# Reading a Nanobody Interface on the Ribonuclease P Protein

The target surface under the binder is mostly helical. Greasy leucine, isoleucine and phenylalanine side chains sit among glutamates, a histidine and an asparagine, so a good binder must offer both oily and polar groups. The target is the protein component of ribonuclease P from Cytophagales, possibly one domain of it; the enzyme trims precursor tRNAs. The binder is a nanobody. Structures and binding effects here all come from computer prediction, and none was measured.

Target sequence: MSAYRLPKSGRLRGQKKIQELFKRGSSFYLQPFRVVFLKTTGTEAGHQVLFSVSKRDFKKATSRNRIKRLMKEAYRLNQNHISSLPELQIAYIYTAKEWPDFSLIQEKLIESFGRLKQYVEKS

Starting binder sequence: QVQLQESGGGLVQPGGSLRLSCAASGSSISYYVPGWYRQPPGKQREWVATITSKGTTLYADSVKGRFAISRDNAKNTVYLQMNDLKPEDTAVYYCNARTYDGSSWGQGTQVTVSS

Co-folded model of the target and the binder:
């Protein structure tokens, strides 16, 4: 068994890239996420993704880090679902007040991939 | 602790059909997001199809329109209907259930499409 890891090149980094994503990206809600995405020029080796948790509902950094880990793991296990799409920069922002479980995060992440396919294929 | 058992593989001519089954035991398949993967000869394992608890289905581009994933929660079983089979569909097919602590895999079932 050889699941693809989420390499450092697959993580969205850099203040300018992140600012550009939030300034120019398209977005949609799919509870418990706000999803922000932007097509890129295709110079990277795949999608670049970041995960965030709202400080408004989760004040402790340790709590936010646990939720981020659940989202990162769900993405790592399921990223093949969107590997055929043109290169994207994506942010997943957890905006719900409830503690998530992995099953919910995984299901909603997979459903967001369907929404991303729709947006990309229509444009 | 879900355990998975695939069945339904075999030899089929191009254009033929097969239905694979994945029986789950030890836990309800409803706690997981089940999927099918395949490993063609000499190649890496690749994703084929996924179904969510709401019934949303996703497919790899190479099988879309030809394969259909489904689930029967009462029988704790996931299915893959494979139609219009092609030689490039030849592979060992694996059922998978993804969990936080990792993935559970079946032992695989061989599908061979040969003229």
């Amino acid at each position: 068994m050889s699941a693809y890891r989420l390499p450092k090149s697959g993580r969205l980094r850099g203040q300018k890239k992140i600012q550009e994503l939030f300034k120019r990206g398209s977005s949609f809600y799919l509870q418990p996420f706000r999803v922000v995405f932007l097509k890129t020029t295709g110079t990277e080796a795949g999608h670049q993704v970041l995960f965030s948790v709202s400080k408004r509902d989760f004040k402790k950094a340790t709590s936010r880090n646990r939720i981020k880990r659940l989202m990162k793991e769900a993405y790592r296990l399921n990223q093949n679902h969107i590997s055929s799409l043109p290169e994207l920069q994506i942010a997943y922002i957890y905006t719900a007040k409830e503690w998530p479980d992995f099953s919910l995060i995984q299901e909603k992440l997979i459903e967001s991939f369907g929404r991303l396919k729709q947006y990309v294929e229509k444009s | 602790q879900v355990q998975l058992q695939e069945s339904g593989g075999g030899l089929v001519q191009p254009g033929g059909s097969l239905r694979l089954s994945c029986a789950a035991s030890g836990s309800s398949i409803s706690y997981y997001v089940p999927g099918w993967y395949r490993q063609p000869p000499g190649k890496q394992r690749e994703w084929v199809a996924t179904i969510t608890s709401k019934g949303t289905t996703l497919y790899a581009d190479s099988v879309k329109g030809r394969f259909a994933i489904s689930r029967d929660n009462a029988k704790n079983t996931v299915y893959l209907q494979m139609n219009d089979l092609k030689p490039e569909d030849t592979a060992v097919y694996y059922c998978n259930a993804r969990t936080y602590d990792g993935s559970s895999w079946g032992q695989g079932t061989q599908v061979t499409v040969s003229s």

## The starting contacts across three loops

Numbering runs sequentially along each chain. In the starting model, binder V33 in CDR1 packed on target Q106, E107 and I110. In CDR2, T50 and L58 met target H81 and I110, while S53 hydrogen-bonded to target E107. In CDR3, R98 reached target L77 and N78, and Y100 lay against target L70 and F102.

The first step combined V to F at position 33, T to R at 56, R to Q at 98 and T to W at 99. It came out far behind in the prediction. The model gave no reliable placement, so the new contacts cannot be read. The old ones put V33 against target Q106, E107 and I110, and the bulkier F may have crowded that spot.

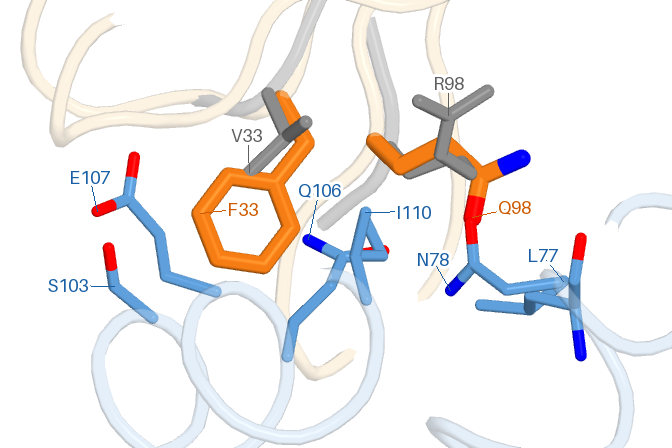
Binder mutations V33F and R98Q laid onto the earlier pose, with old side chains gray, new ones orange, and target L77, N78, S103, Q106, E107 and I110 blue. Here and below, any dashes link polar atoms that lie close in one sampled model; the description keeps to bonds found in a majority of the models.

The next step, from the same design, joined V to T at position 33, T to S at 52, K to N at 54 and R to W at 98. This set also came out behind. Again no dependable pose emerged. R98 had hydrogen-bonded to target N78 and packed on L77; W keeps an oily surface but loses the positive charge, which may have mattered.

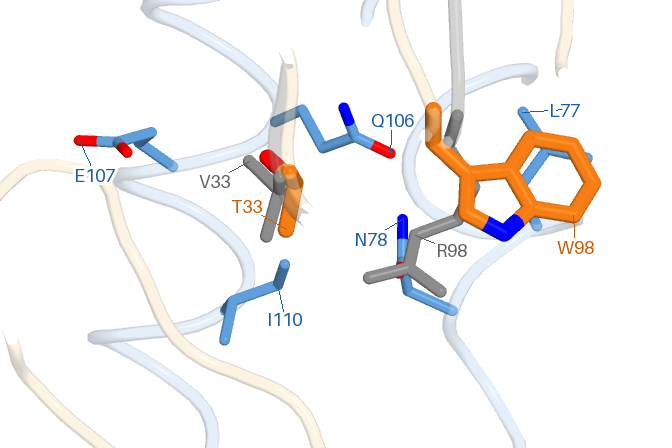
Binder mutations V33T and R98W laid onto the earlier pose, near target L77, N78, Q106, E107 and I110.

## The greasy contacts of CDR2 and CDR3

Y to V at position 31, L to F at 58 and Y to T at 100 were tried together, and the design came out behind. Before the change, binder L58 packed on target H81, I110 and F113, and Y100 on target L70 and F102. T is small and has no aromatic ring, so a weaker hold on that oily patch is a reasonable inference, though the new pose was too uncertain to show it.

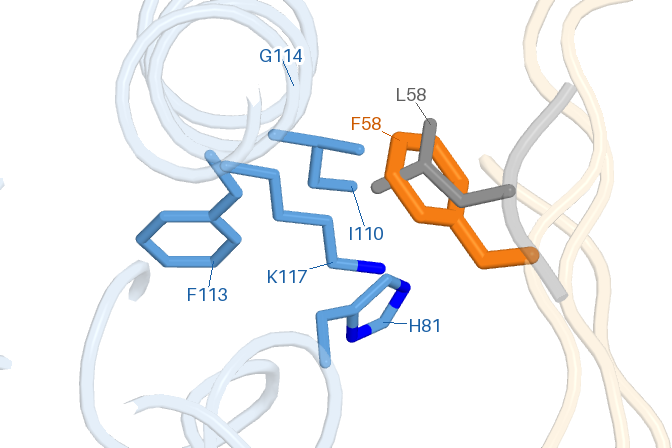
Binder mutation L58F, near target H81, I110, F113, G114 and K117.

Within CDR2, the next step made T to V at position 52, S to A at 53 and Y to R at 59. The prediction placed it far behind. S53 had hydrogen-bonded to target E107 through both its backbone and its side chain. A has no side-chain hydroxyl, so part of that link was probably lost, but the model's uncertain placement leaves this untested.

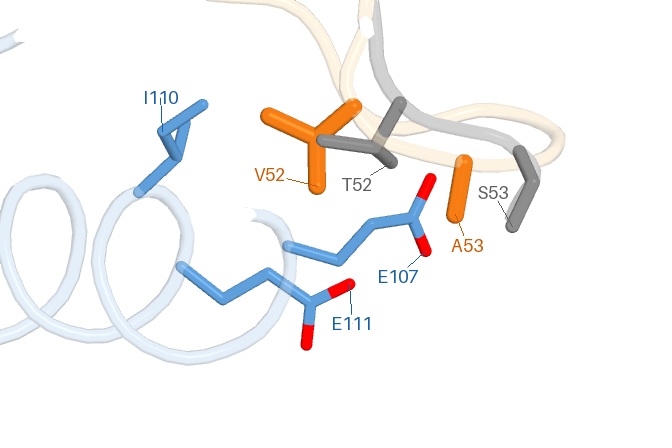
Binder mutations T52V and S53A laid onto the earlier pose, near target E107, I110 and E111.

## Charge at the tips of CDR2 and CDR3

K to R at position 54, R to K at 98 and T to W at 99 came next, and this set came out ahead, becoming the best design so far. R54 now made a backbone hydrogen bond to target E107, though it still sat near the like-charged K108. K98 gave up the bond to target N78 but packed on Y4 and L77 and gained a backbone bond to Q106. W99 touched the target only lightly, as T99 had. The extra contacts may explain the gain, but the three mutations cannot be separated. Binder D101, unchanged, now lay close to target E73.

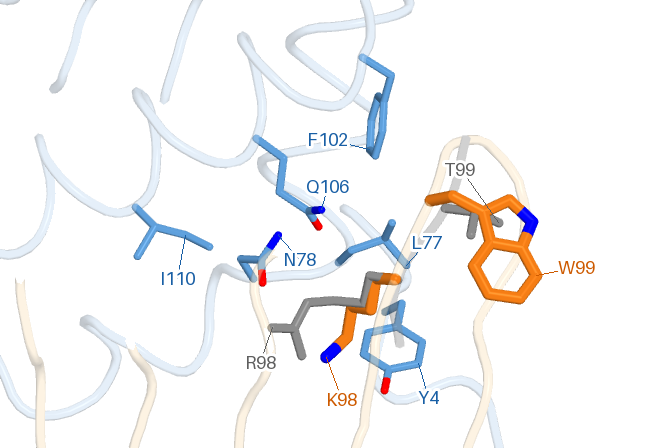
Binder mutations R98K and T99W, near target Y4, L77, N78, F102, Q106 and I110.

A single mutation followed: D to G at position 101. It came out far ahead and was carried forward. D101 had placed a negative charge beside target E73, also negative, while its backbone hydrogen-bonded to the same residue. G101 kept the backbone bond and removed the charge, so relief of repulsion is the likely reason.

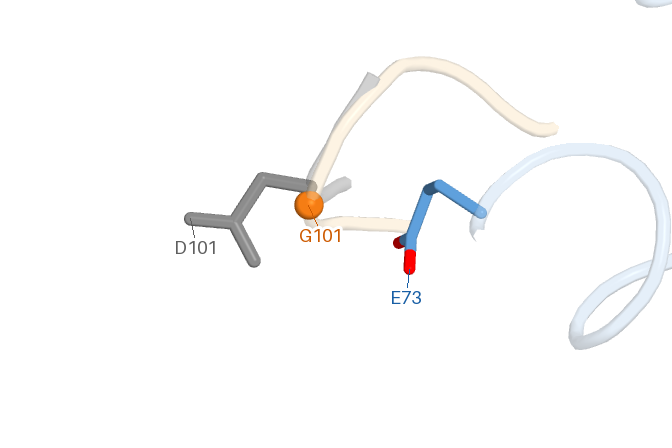
Binder mutation D101G, near target E73.

Another lone mutation, S to N at position 103, came out behind, so the best design so far stood. S103 had no steady contact with the target, and N103 gained only a light touch on target L77. The contacts do not explain the drop.

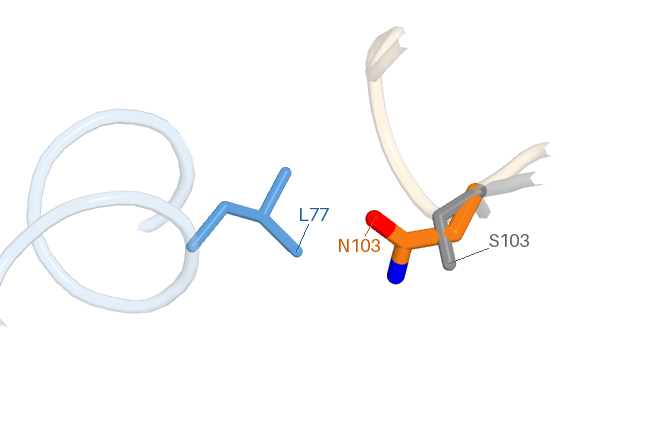
Binder mutation S103N, near target L77.

## CDR1 and its neighbours

Four mutations then entered CDR1 together: S to R at position 30, Y to N at 31, Y to M at 32 and P to M at 34. The set came out ahead and became the best design so far. Only position 31 met the target directly: Y31 had brushed target S103, whereas N31 packed on it. A smaller polar side chain may suit that serine. Elsewhere, binder Y37 gained a hydrogen bond to target N80, and R54 was no longer close to K108. Which mutation helped remains unknown.

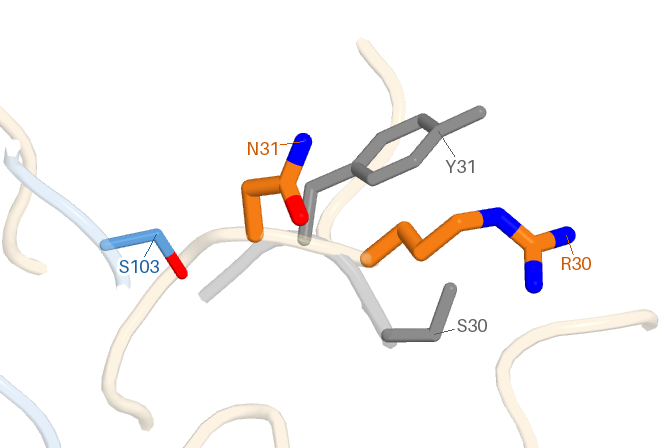
Binder mutations S30R and Y31N, near target S103.

N to A at position 31, R to Y at 54, N to K at 96 and S to Q at 103 were tested on that design. The result came out far behind, with no trustworthy pose. R54 had packed on target E107 as well as bonding to it through its backbone. Y carries no positive charge to set against that glutamate, a plausible part of the loss.

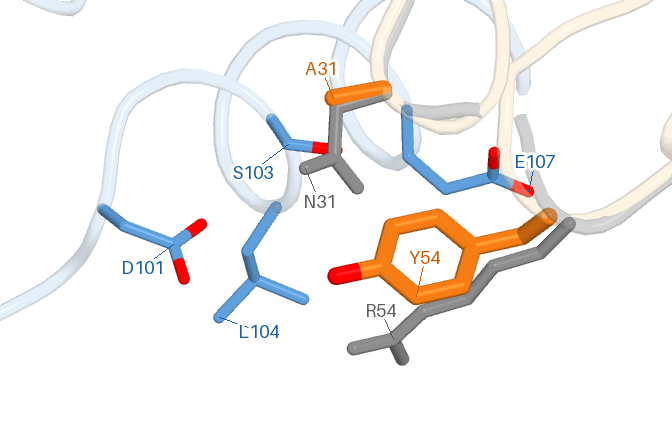
Binder mutations N31A and R54Y laid onto the earlier pose, near target D101, S103, L104 and E107.

## CDR3 against the helices

S to L at position 53, N to D at 96, Y to I at 100 and G to S at 102 made up the next step, which came out far behind. There were gains: L53 packed on target E107, and D96 hydrogen-bonded to target Y4. But Y100 had packed on target L70, E73 and F102, and I100 kept only F102. Losing the broad aromatic ring probably cost contact there. The backbone bonds from K98 to target Q106 and from G101 to E73 also disappeared.

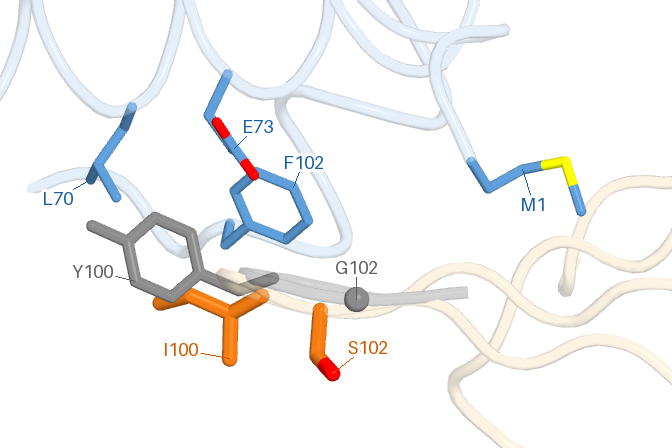
Binder mutations Y100I and G102S, near target M1, L70, E73 and F102.

Next came T to P at position 56, Y to F at 100 and G to D at 101, a combination that came out behind. F100 held all three of Y100's target contacts. D101 kept its backbone bond to target E73 but restored the like charge beside it, in line with the earlier single mutation. P56 also lost T56's hydrogen bond to target E107, so the blame may be shared.

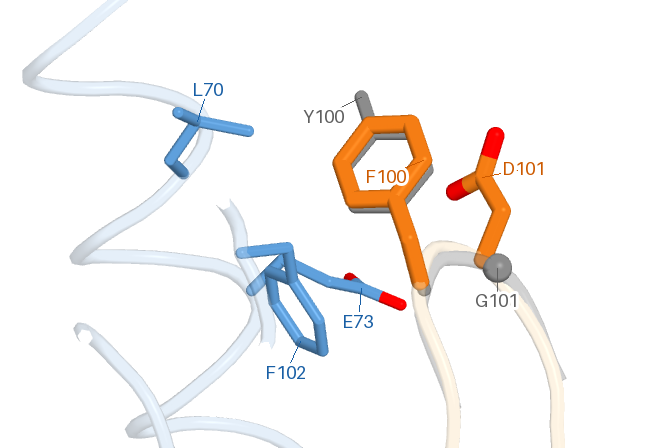
Binder mutations Y100F and G101D, near target L70, E73 and F102.

## The CDR2 face

T to Y at position 56, L to N at 58 and W to R at 99 came out far behind as a set. Y56 packed on target I110 and E111 but lost T56's hydrogen bond to E107. L58 had packed on target I110, while N58 made only light contacts. A polar side chain probably suits that oily spot poorly.

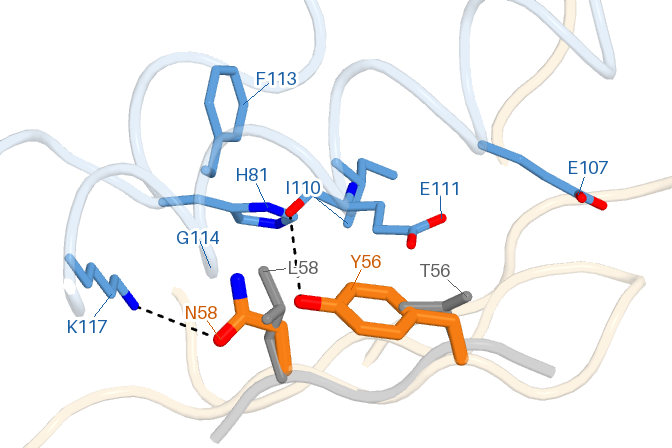
Binder mutations T56Y and L58N, near target H81, E107, I110, E111, F113, G114 and K117.

Another CDR2 set held T to Q at position 52, S to F at 53, R to E at 54 and Y to H at 59. It, too, came out far behind, without a reliable pose. R54 had packed on target E107; E54 would set negative against negative, a likely source of trouble.

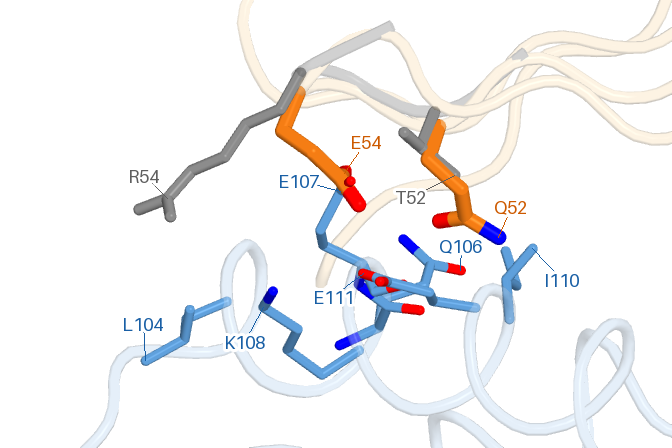
Binder mutations T52Q and R54E laid onto the earlier pose, near target L104, Q106, E107, K108, I110 and E111.

V to Q at position 33, S to A at 53 and R to L at 54 gave a design that came out behind, although most contacts survived. Q33 even added a hydrogen bond to target N78, and L54 kept both the backbone bond and the packing at E107. What L lacks is R's positive charge near that glutamate, which may account for part of the drop.

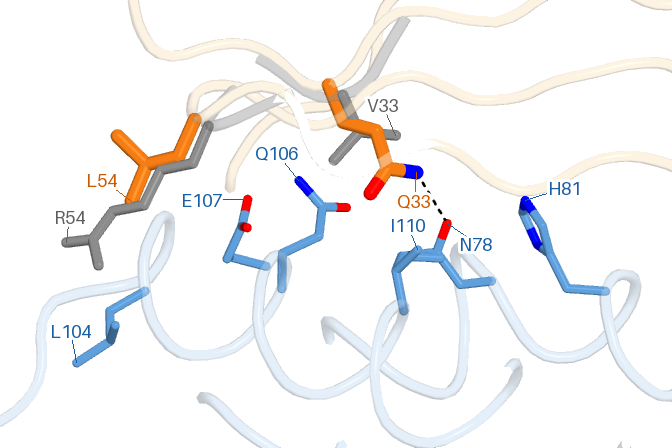
Binder mutations V33Q and R54L, near target N78, H81, L104, Q106, E107 and I110.

The following step brought V to I at position 33, T to V at 50, L to F at 58 and W to K at 99, and came out far behind. V50 still packed on target H81 but could not replace T50's side-chain hydrogen bond, a probable cost. F58 moved off target I110 onto H81, F113, G114 and K117, so wider packing did not rescue the set.

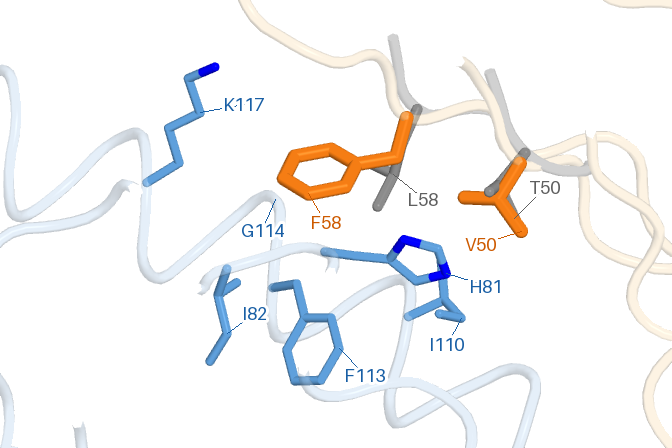
Binder mutations T50V and L58F, near target H81, I82, I110, F113, G114 and K117.

T to L at position 50, R to G at 54 and K to L at 98 were then combined, and the design came out behind. L50 lost the hydrogen bond to target H81 while adding packing on I110. G54 kept only its backbone bond to E107. L98 held target L77 but lost Y4 and the backbone bond to Q106. Giving up polar and charged groups at all three positions is the likely common thread.

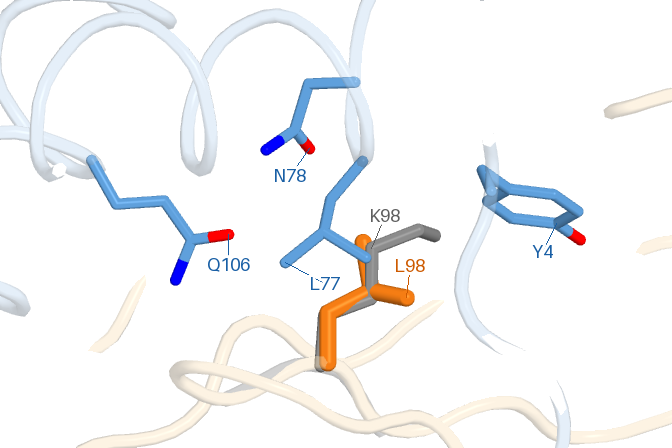
Binder mutation K98L, near target Y4, L77, N78 and Q106.

## The assembled interface

The overall best was the design that took in the four CDR1 mutations. It also carried R54, K98, W99 and G101, and came out far ahead of the starting design in the prediction.

Final binder sequence: QVQLQESGGGLVQPGGSLRLSCAASGSSIRNMVMGWYRQPPGKQREWVATITSRGTTLYADSVKGRFAISRDNAKNTVYLQMNDLKPEDTAVYYCNAKWYGGSSWGQGTQVTVSS

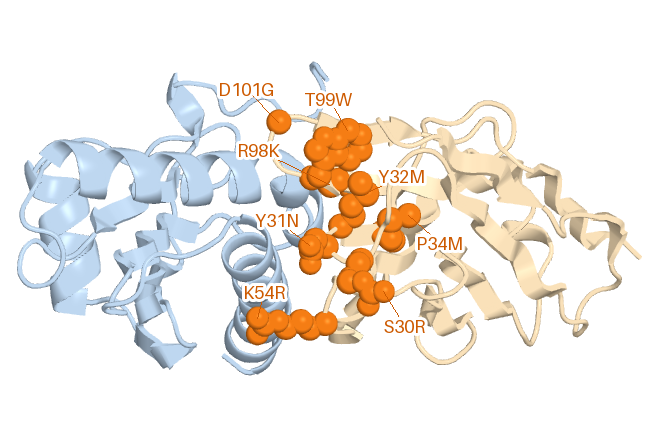
The whole final complex, with the target pale blue, the binder pale orange, and side chains that differ from the start shown as orange spheres.

## What this target wants from a binder

The clearest lesson is at position 101, beside target E73: the predictions favor G, with no negative charge. Position 103 is the other one tested alone, and there S was favored over N for reasons the contacts do not show.

The remaining lessons come from combined mutations and are less certain. Near target E107, R at 54 was in the favored design, and sets with N, Y, E, L or G there all fell behind. T at 50, 52 and 56 offers small polar groups that hydrogen-bond to target H81 or E107; none of the replacements came in a set that gained. V at 33 and L at 58 supply modest oily packing around I110, and larger or more polar substitutes did not help.

In CDR3, K at 98 reaches target Y4 and L77, and Y at 100 covers L70, E73 and F102. Avoid adding negative charge near E73 or E107, and do not trade hydrogen-bonding groups for grease simply to gain packing.